# Fitting a minibinder to a Bacillus DUF1643 protein

The surface of the DUF1643 domain-containing protein from Bacillus mixes charged, polar and greasy groups, which sets any binder a chemical problem. Covering a nonpolar side chain pays, but a polar group stripped of its water needs a new partner. Here a 69-residue minibinder faced that problem through trials of one or two substitutions, each made on the running best. Every structure and effect on binding was a presumably reasonable guess from a prediction model, and none was measured.

The target sequence: MSEKIITSTAYFSGGSERKHRYSLFRYWSEEKNYATIIMHNPTRKADEIAFDKSIFLAHNYFYNKEYSGYYIVNLYSYRSDSTEGLKGVPFNEKFDSDTDAHIRTAIDNSNDIYIAWGTNTNKVRRINFIKEILKDYNITHVHKLKKLKGKNQHPSRYNKDLKFDHIAVEKI

The starting binder: MPREIITYKVTLIDADGDVPRATETHSFYDDGTVDIVVETAARTRRYRARAERVGEGYLIGDPEEVPPP

Co-folded model of the target and the binder:
Amino acid sequence: MSEKIITSTAYFSGGSERKHRYSLFRYWSEEKNYATIIMHNPTRKADEIAFDKSIFLAHNYFYNKEYSGYYIVNLYSYRSDSTEGLKGVPFNEKFDSDTDAHIRTAIDNSNDIYIAWGTNTNKVRRINFIKEILKDYNITHVHKLKKLKGKNQHPSRYNKDLKFDHIAVEKI
Amino acid sequence: MPREIITYKVTLIDADGDVPRATETHSFYDDGTVDIVVETAARTRRYRARAERVGEGYLIGDPEEVPPP
């Protein structure tokens, strides 16, 4: 069995706590056929272990497609350390200009855009920002994570392969 | 004897650095286990987890650190 080599780069904010993860980029060939998946926010779990459930499910999905790599970016780059997500985090601390810059770079470098941030409730400003970037790059369609019965549209709610609907940007 | 299905090598780079912060090697086996080796400048740490087959890939449970051989 041949060894599979995957290069991963994770960009964090400075300081010892690394409060933000701005992006995660992984690739496995020199071909440039990337996807971007936009999630809600990263966790603080195991800084030295590159996989959590959401990342692993996304990795498995993209690795088994025709892509050569993928970006994970988030509506909010602030890393949560609890199951309560970003509860109690002030709005202005959830993201910054580096968050937005990394989102733009990921989308600009990608052939296909995937959305997996959960419900749209209480996220209107961030979703509008994403839509404006998509329009700036003439992207008309995205892949939106399918809702599971009784659950929001987060990858962590899946027990198996992720499934997406291909939809027009205005229907996000 | 379990057979290795996939090995991933993951290099972690901080936003303000060009030198790898850590490397992680994940070895997935057909018996439902994954071995993880994390190498930093300071140390090597080893983990083992259960992995559950999902579609064409695996979900990793919570890793537990194991002593070096």

The starting design served as the first running best, although the model could not place it on the target with confidence.

## The binder's strands and loops

Trial 1 put valine in place of Leu12, in the binder's first strand, and arginine in place of Val54, in its fourth. With these substitutions, the predicted complex stayed about as strong as before. The variant did take up a defined position, with Val12 against the target's Ser8 and Ile49 and Arg54 just grazing the target's Asn64. Those contacts brought no clear advantage, and neither substitution was kept.

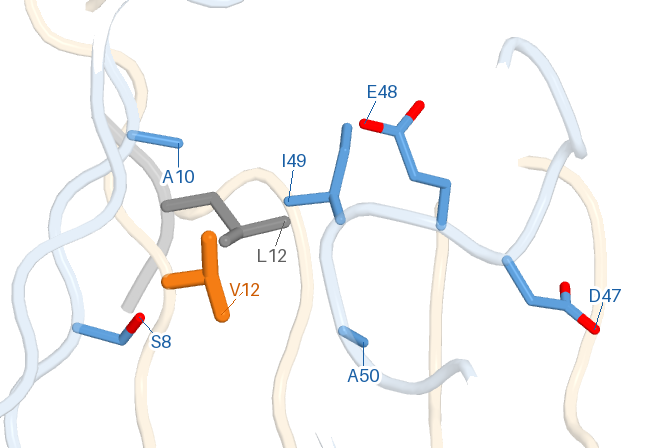
Valine in place of binder Leu12, with the old side chain in gray, the new one in orange, and target residues including Ser8 and Ile49 in blue. In every panel, a dashed line is a polar contact in that particular model; the text follows the consensus of the predictions, so the two can differ.

Trial 2 placed aspartate in place of Glu4, in the loop before the binder's first strand. Per the model, this probably left recognition of the target unchanged. The side chain lost one methylene and kept its charge, and the binder's position remained uncertain. The starting design stayed the running best.

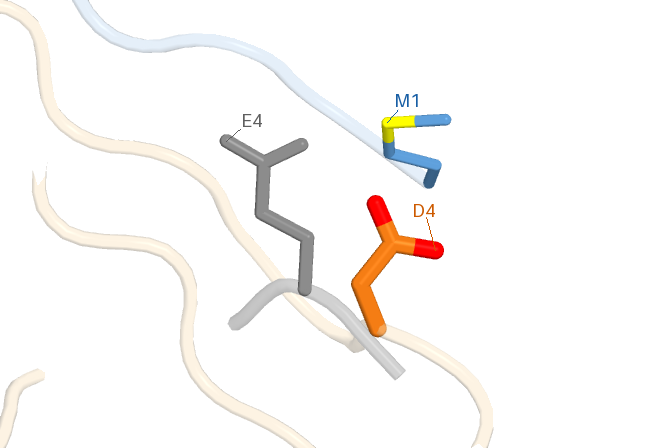
Aspartate in place of binder Glu4, shown with the target's Met1.

For the trial 3 variant, with histidine in place of Ile13 in the binder's first strand, the predicted affinity held steady. A branched hydrocarbon gave way to a polar ring, but neither version docked reliably enough for contacts to be compared. Ile13 remained.

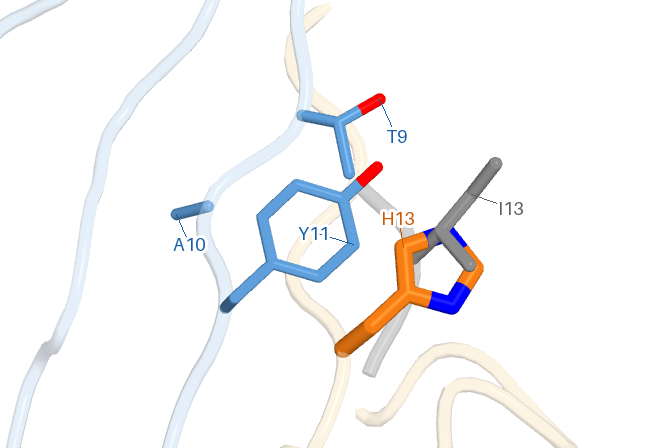
Histidine in place of binder Ile13, shown with the target's Thr9, Ala10 and Tyr11.

For glutamine in place of Arg43, tested in trial 4, computed binding to the target was steady. Removing a positive charge from the binder's fourth strand left the docking unresolved, and the substitution was dropped.

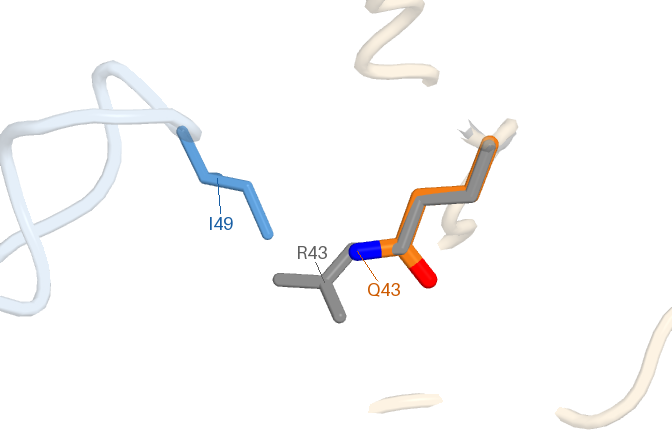
Glutamine in place of binder Arg43, shown with the target's Ile49 and the old binder overlaid on the new pose.

In trial 5, it seemed that glutamine in place of Leu12, when placed in the running best, was inconsequential for predicted binding. Unlike the earlier variant carrying valine here, this one had no dependable placement. Neither had improved on the original, so the binder kept its leucine.

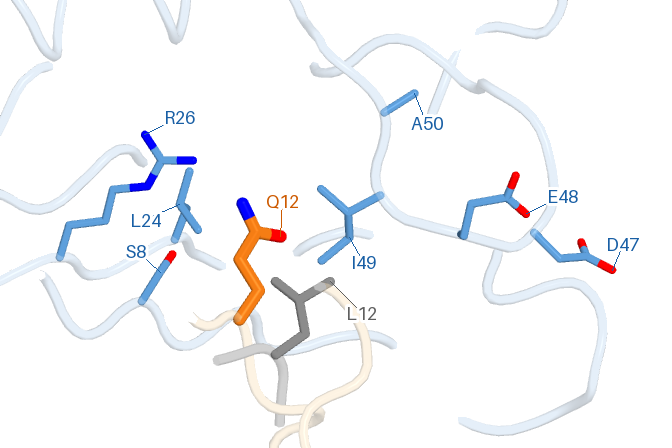
Glutamine in place of binder Leu12, shown with target residues including Ser8, Arg26 and Ile49.

Trial 6 combined leucine in place of Glu56, in a binder loop, with methionine in place of Leu59, in the fifth strand. With this pair, the modelled complex was about as stable as before. One substitution removed a charge and the other made a nonpolar side chain more flexible, but no trustworthy interface emerged, and both were set aside.

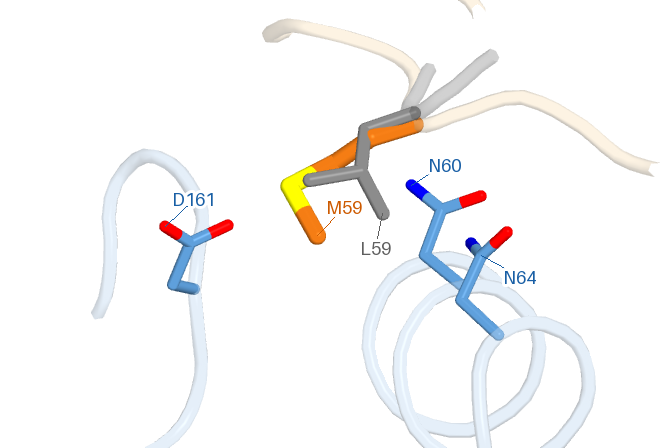
Methionine in place of binder Leu59, shown with the target's Asn60, Asn64 and Asp161 and the old binder overlaid on the new pose.

Trial 7 introduced asparagine in place of Thr7, in the binder's first strand, and leucine in place of Phe28, in its second. Per the model, these probably left recognition of the target as it was. The binder's position was still too uncertain to interpret, and neither was carried forward.

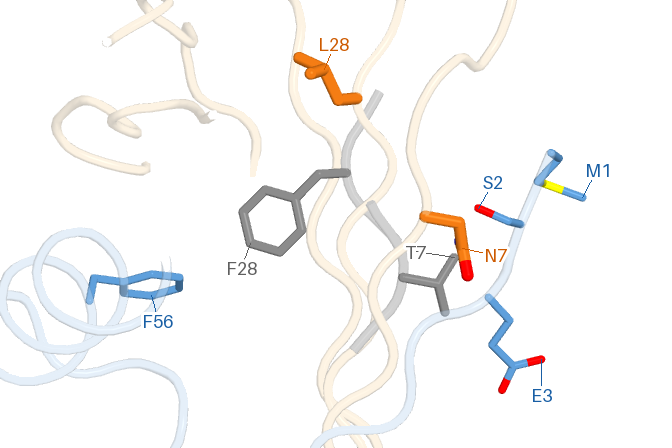
Asparagine in place of binder Thr7 and leucine in place of binder Phe28, shown with the target's Met1, Ser2, Glu3 and Phe56.

For the trial 8 variant, with aspartate in place of Glu4 and threonine in place of Val10 in the binder's first strand, the predicted affinity improved. The binder now docked with confidence, and Thr10 rested against the target's Ser8. Asp4 lay against the target's Glu3, an unpromising meeting of like charges.

Aspartate alone had made no difference in trial 2, which pointed to Thr10, acting either by itself or together with Asp4. Threonine retains valine's strand-friendly branched shape while adding a hydroxyl, which may have suited the polar serine. This variant became the running best, with both substitutions.

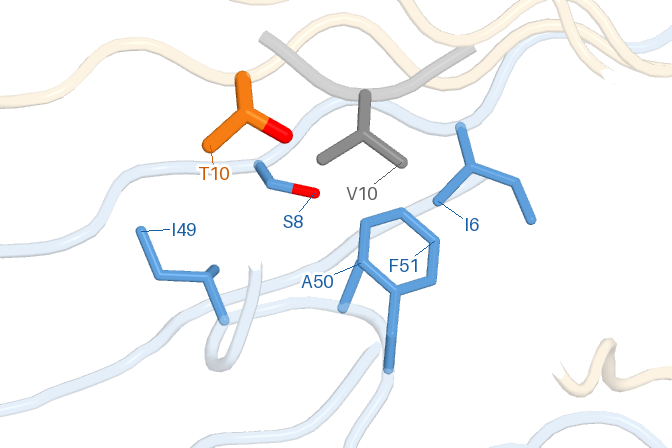
Threonine in place of binder Val10, shown with target residues including Ile6, Ser8 and Ile49.

## The target's N-terminal strand and Arg18

For tyrosine in place of Thr7, tested in trial 9, predicted binding to the target was far lower. The backbone of the binder's Thr7 had formed hydrogen bonds with the backbone of the target's Lys4 and Ile6, as neighboring strands do in a sheet. With tyrosine, the model could no longer settle on a placement. Tyrosine has the same backbone groups, so its bulk or the loss of threonine's shape may have disturbed the pairing. Thr7 stayed.

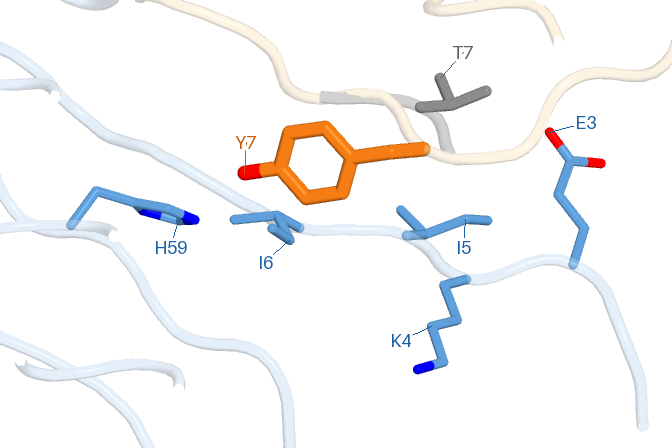
Tyrosine in place of binder Thr7, overlaid on the earlier design's pose, with target residues including Lys4, Ile5 and Ile6.

In trial 10, it seemed that tyrosine in place of Arg21, in the second strand of the running best, was highly favorable to predicted binding. Arg21 had pressed against the target's Arg18, bringing two positive charges together. Tyr21 still lay against Arg18 and also reached the target's Phe12.

The gain probably came from exchanging repulsion for useful packing, since an aromatic ring can sit comfortably beside both an arginine and another ring. Tyr21 joined the running best.

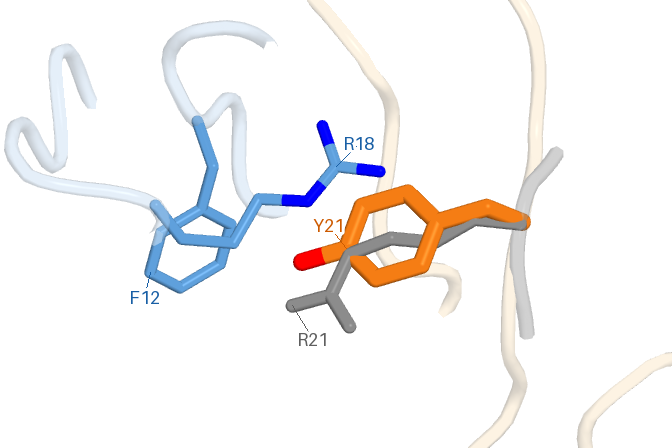
Tyrosine in place of binder Arg21, shown with the target's Phe12 and Arg18.

In trial 11, owing to leucine in place of Tyr8 in the binder's first strand, the predicted complex strengthened. Tyr8 had touched the target's Ile6 and Arg26 and formed a hydrogen bond with its His59. Leu8 kept the first two contacts and gave up the bond. Nearby, the binder's Ile5 gained a backbone hydrogen bond with the target's Lys4, while the binder's Ile6 lost its packing against that lysine.

The smaller side chain may have let the strands pair more fully. Losing a side-chain hydrogen bond can also cost little when water is able to replace it. Leu8 was carried forward.

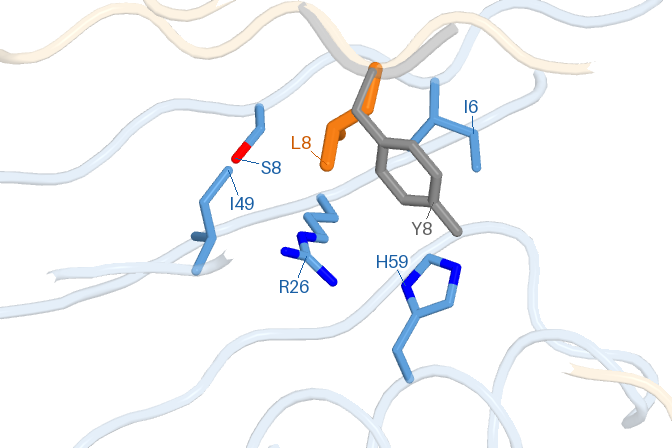
Leucine in place of binder Tyr8, shown with target residues including Ile6, Arg26 and His59.

Trial 12 put leucine in place of the binder's Thr7. Per the model, this probably impaired recognition of the target. In the running best, Thr7 now also formed a hydrogen bond with the target's Ser2. Leucine lost that bond, though it kept the backbone pairing and leaned on the target's Ile5. Farther away, the binder's Leu59 parted from the target's Phe56. Gains elsewhere, including hydrogen bonds from binder Asp4 to target Ser2 and from binder Thr10 to target Ser8, did not compensate.

Thr7 was retained. Together, the tyrosine and leucine results suggested that this position preferred a small, hydroxyl-bearing side chain that branches close to the backbone.

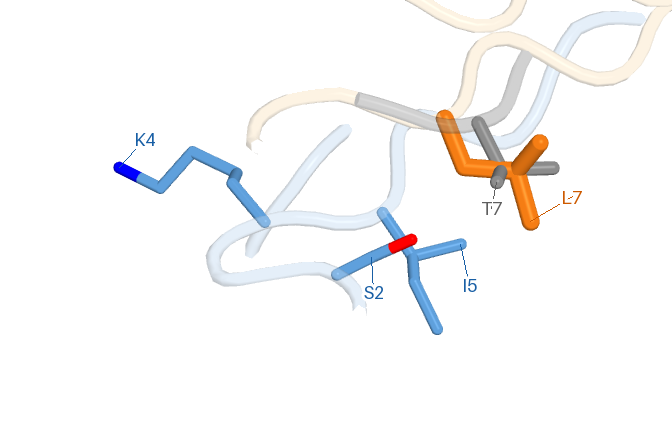
Leucine in place of binder Thr7, shown with the target's Ser2, Lys4 and Ile5.

For the trial 13 variant, with leucine in place of Ile13 and proline in place of Ile36, the predicted affinity declined sharply. The binder's Ile13 had nestled against the target's Thr9 and Tyr11 while making backbone hydrogen bonds with its Ala10 and Phe12. Ile36, in the binder's third strand, had only brushed the target's Phe51. The variant had no reliable docking and was discarded.

Proline lacks the backbone hydrogen that a strand donates to its neighbor, so it may have damaged the binder's own sheet. Leucine might also have fitted less well than isoleucine, and the trial could not separate the two effects.

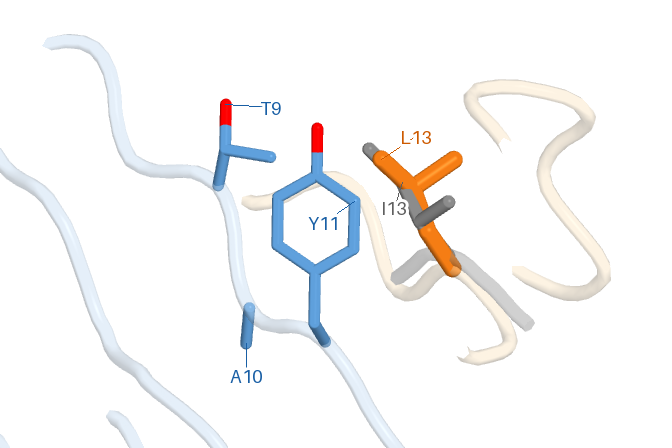
Leucine in place of binder Ile13, shown with the target's Thr9, Ala10 and Tyr11.

## The target's loops at Glu48 and Arg18

For leucine in place of Glu24, made in the binder's second strand in trial 14, computed binding to the target was steady. Both side chains lay against the target's Glu48, while the binder's Ile6 lost contact with the target's Ile6. Removing one acid from beside another might have been expected to help, and the contacts did not clearly explain why it did not. Glu24 stayed.

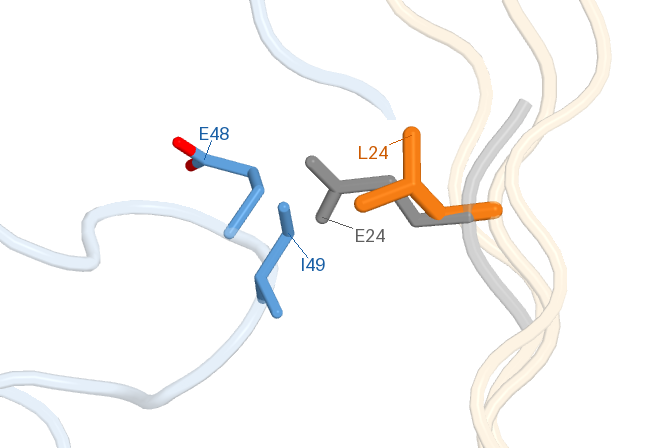
Leucine in place of binder Glu24, shown with the target's Glu48 and Ile49.

In trial 15, it seemed that alanine in place of Asp14, at the end of the first strand of the running best, was unfavorable to predicted binding. Asp14 had formed a salt bridge with the target's Arg18, whereas alanine only skimmed that arginine and the target's Phe12 and Ser13. The binder's Ala15, Glu56 and Leu59 also lost their respective contacts with the target's Tyr22, Asn64 and Phe56, although its Thr10, Asp16 and Tyr21 gained others. The missing charge pair was the likeliest cause, and Asp14 was kept.

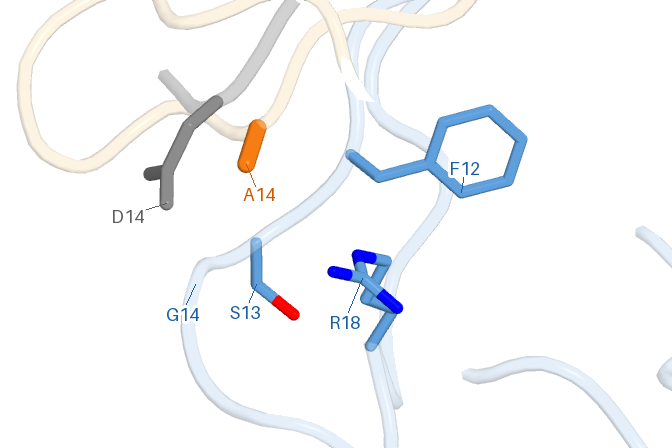
Alanine in place of binder Asp14, shown with the target's Phe12, Ser13, Gly14 and Arg18.

In trial 16, with phenylalanine in place of the binder's Tyr21, the predicted complex stayed about as strong as before. In the running best, Tyr21 rested on the target's Arg18 alone, its contact with the target's Phe12 having come and gone between designs. Phe21 touched both. The hydroxyl therefore appeared dispensable, but removing it offered no gain, and Tyr21 remained.

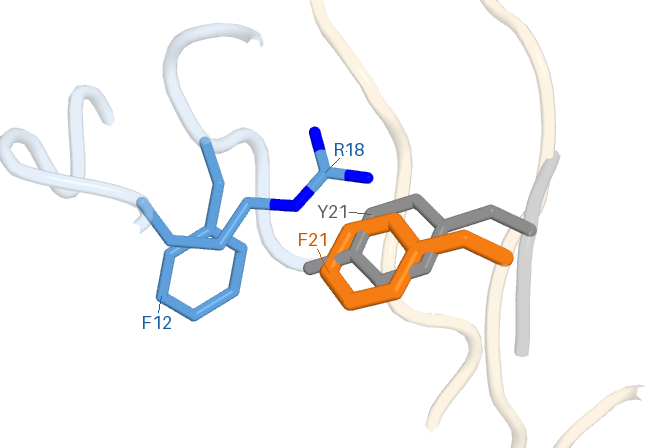
Phenylalanine in place of binder Tyr21, shown with the target's Phe12 and Arg18.

## The whole interface

The best design overall came from trial 11. It carried aspartate in place of Glu4, leucine in place of Tyr8, threonine in place of Val10 and tyrosine in place of Arg21. Its interface was modelled with confidence, and it was predicted to bind far better than the start.

The final binder: MPRDIITLKTTLIDADGDVPYATETHSFYDDGTVDIVVETAARTRRYRARAERVGEGYLIGDPEEVPPP

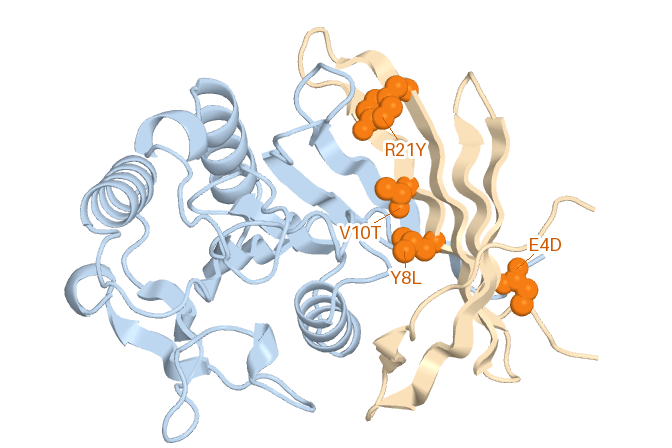
The final complex, with the target in pale blue, the binder in pale orange, and the side chains that differ from the start as orange spheres.

The predictions favored a binder whose first strand paired with the target's N-terminal strand, with backbone hydrogen bonds running from binder Asp4 to Ala15 and from target Glu3 to Phe12. Along that binder strand, they preferred threonine at position 7, leucine over tyrosine at position 8, and threonine at position 10, at least alongside Asp4. Around the target's Arg18, they favored an acid at binder position 14 and an uncharged aromatic ring at position 21. The binder's Leu59 and Ile60 also covered the target's Phe56, and its Pro63 met the target's Phe51, though no trial isolated their contribution.

The predictions argued against a positive charge facing the target's Arg18, removal of the acid paired with that arginine, and larger side chains at binder position 7. They also disfavored combining leucine at binder position 13 with proline at position 36, so the safer choice was to keep both isoleucines.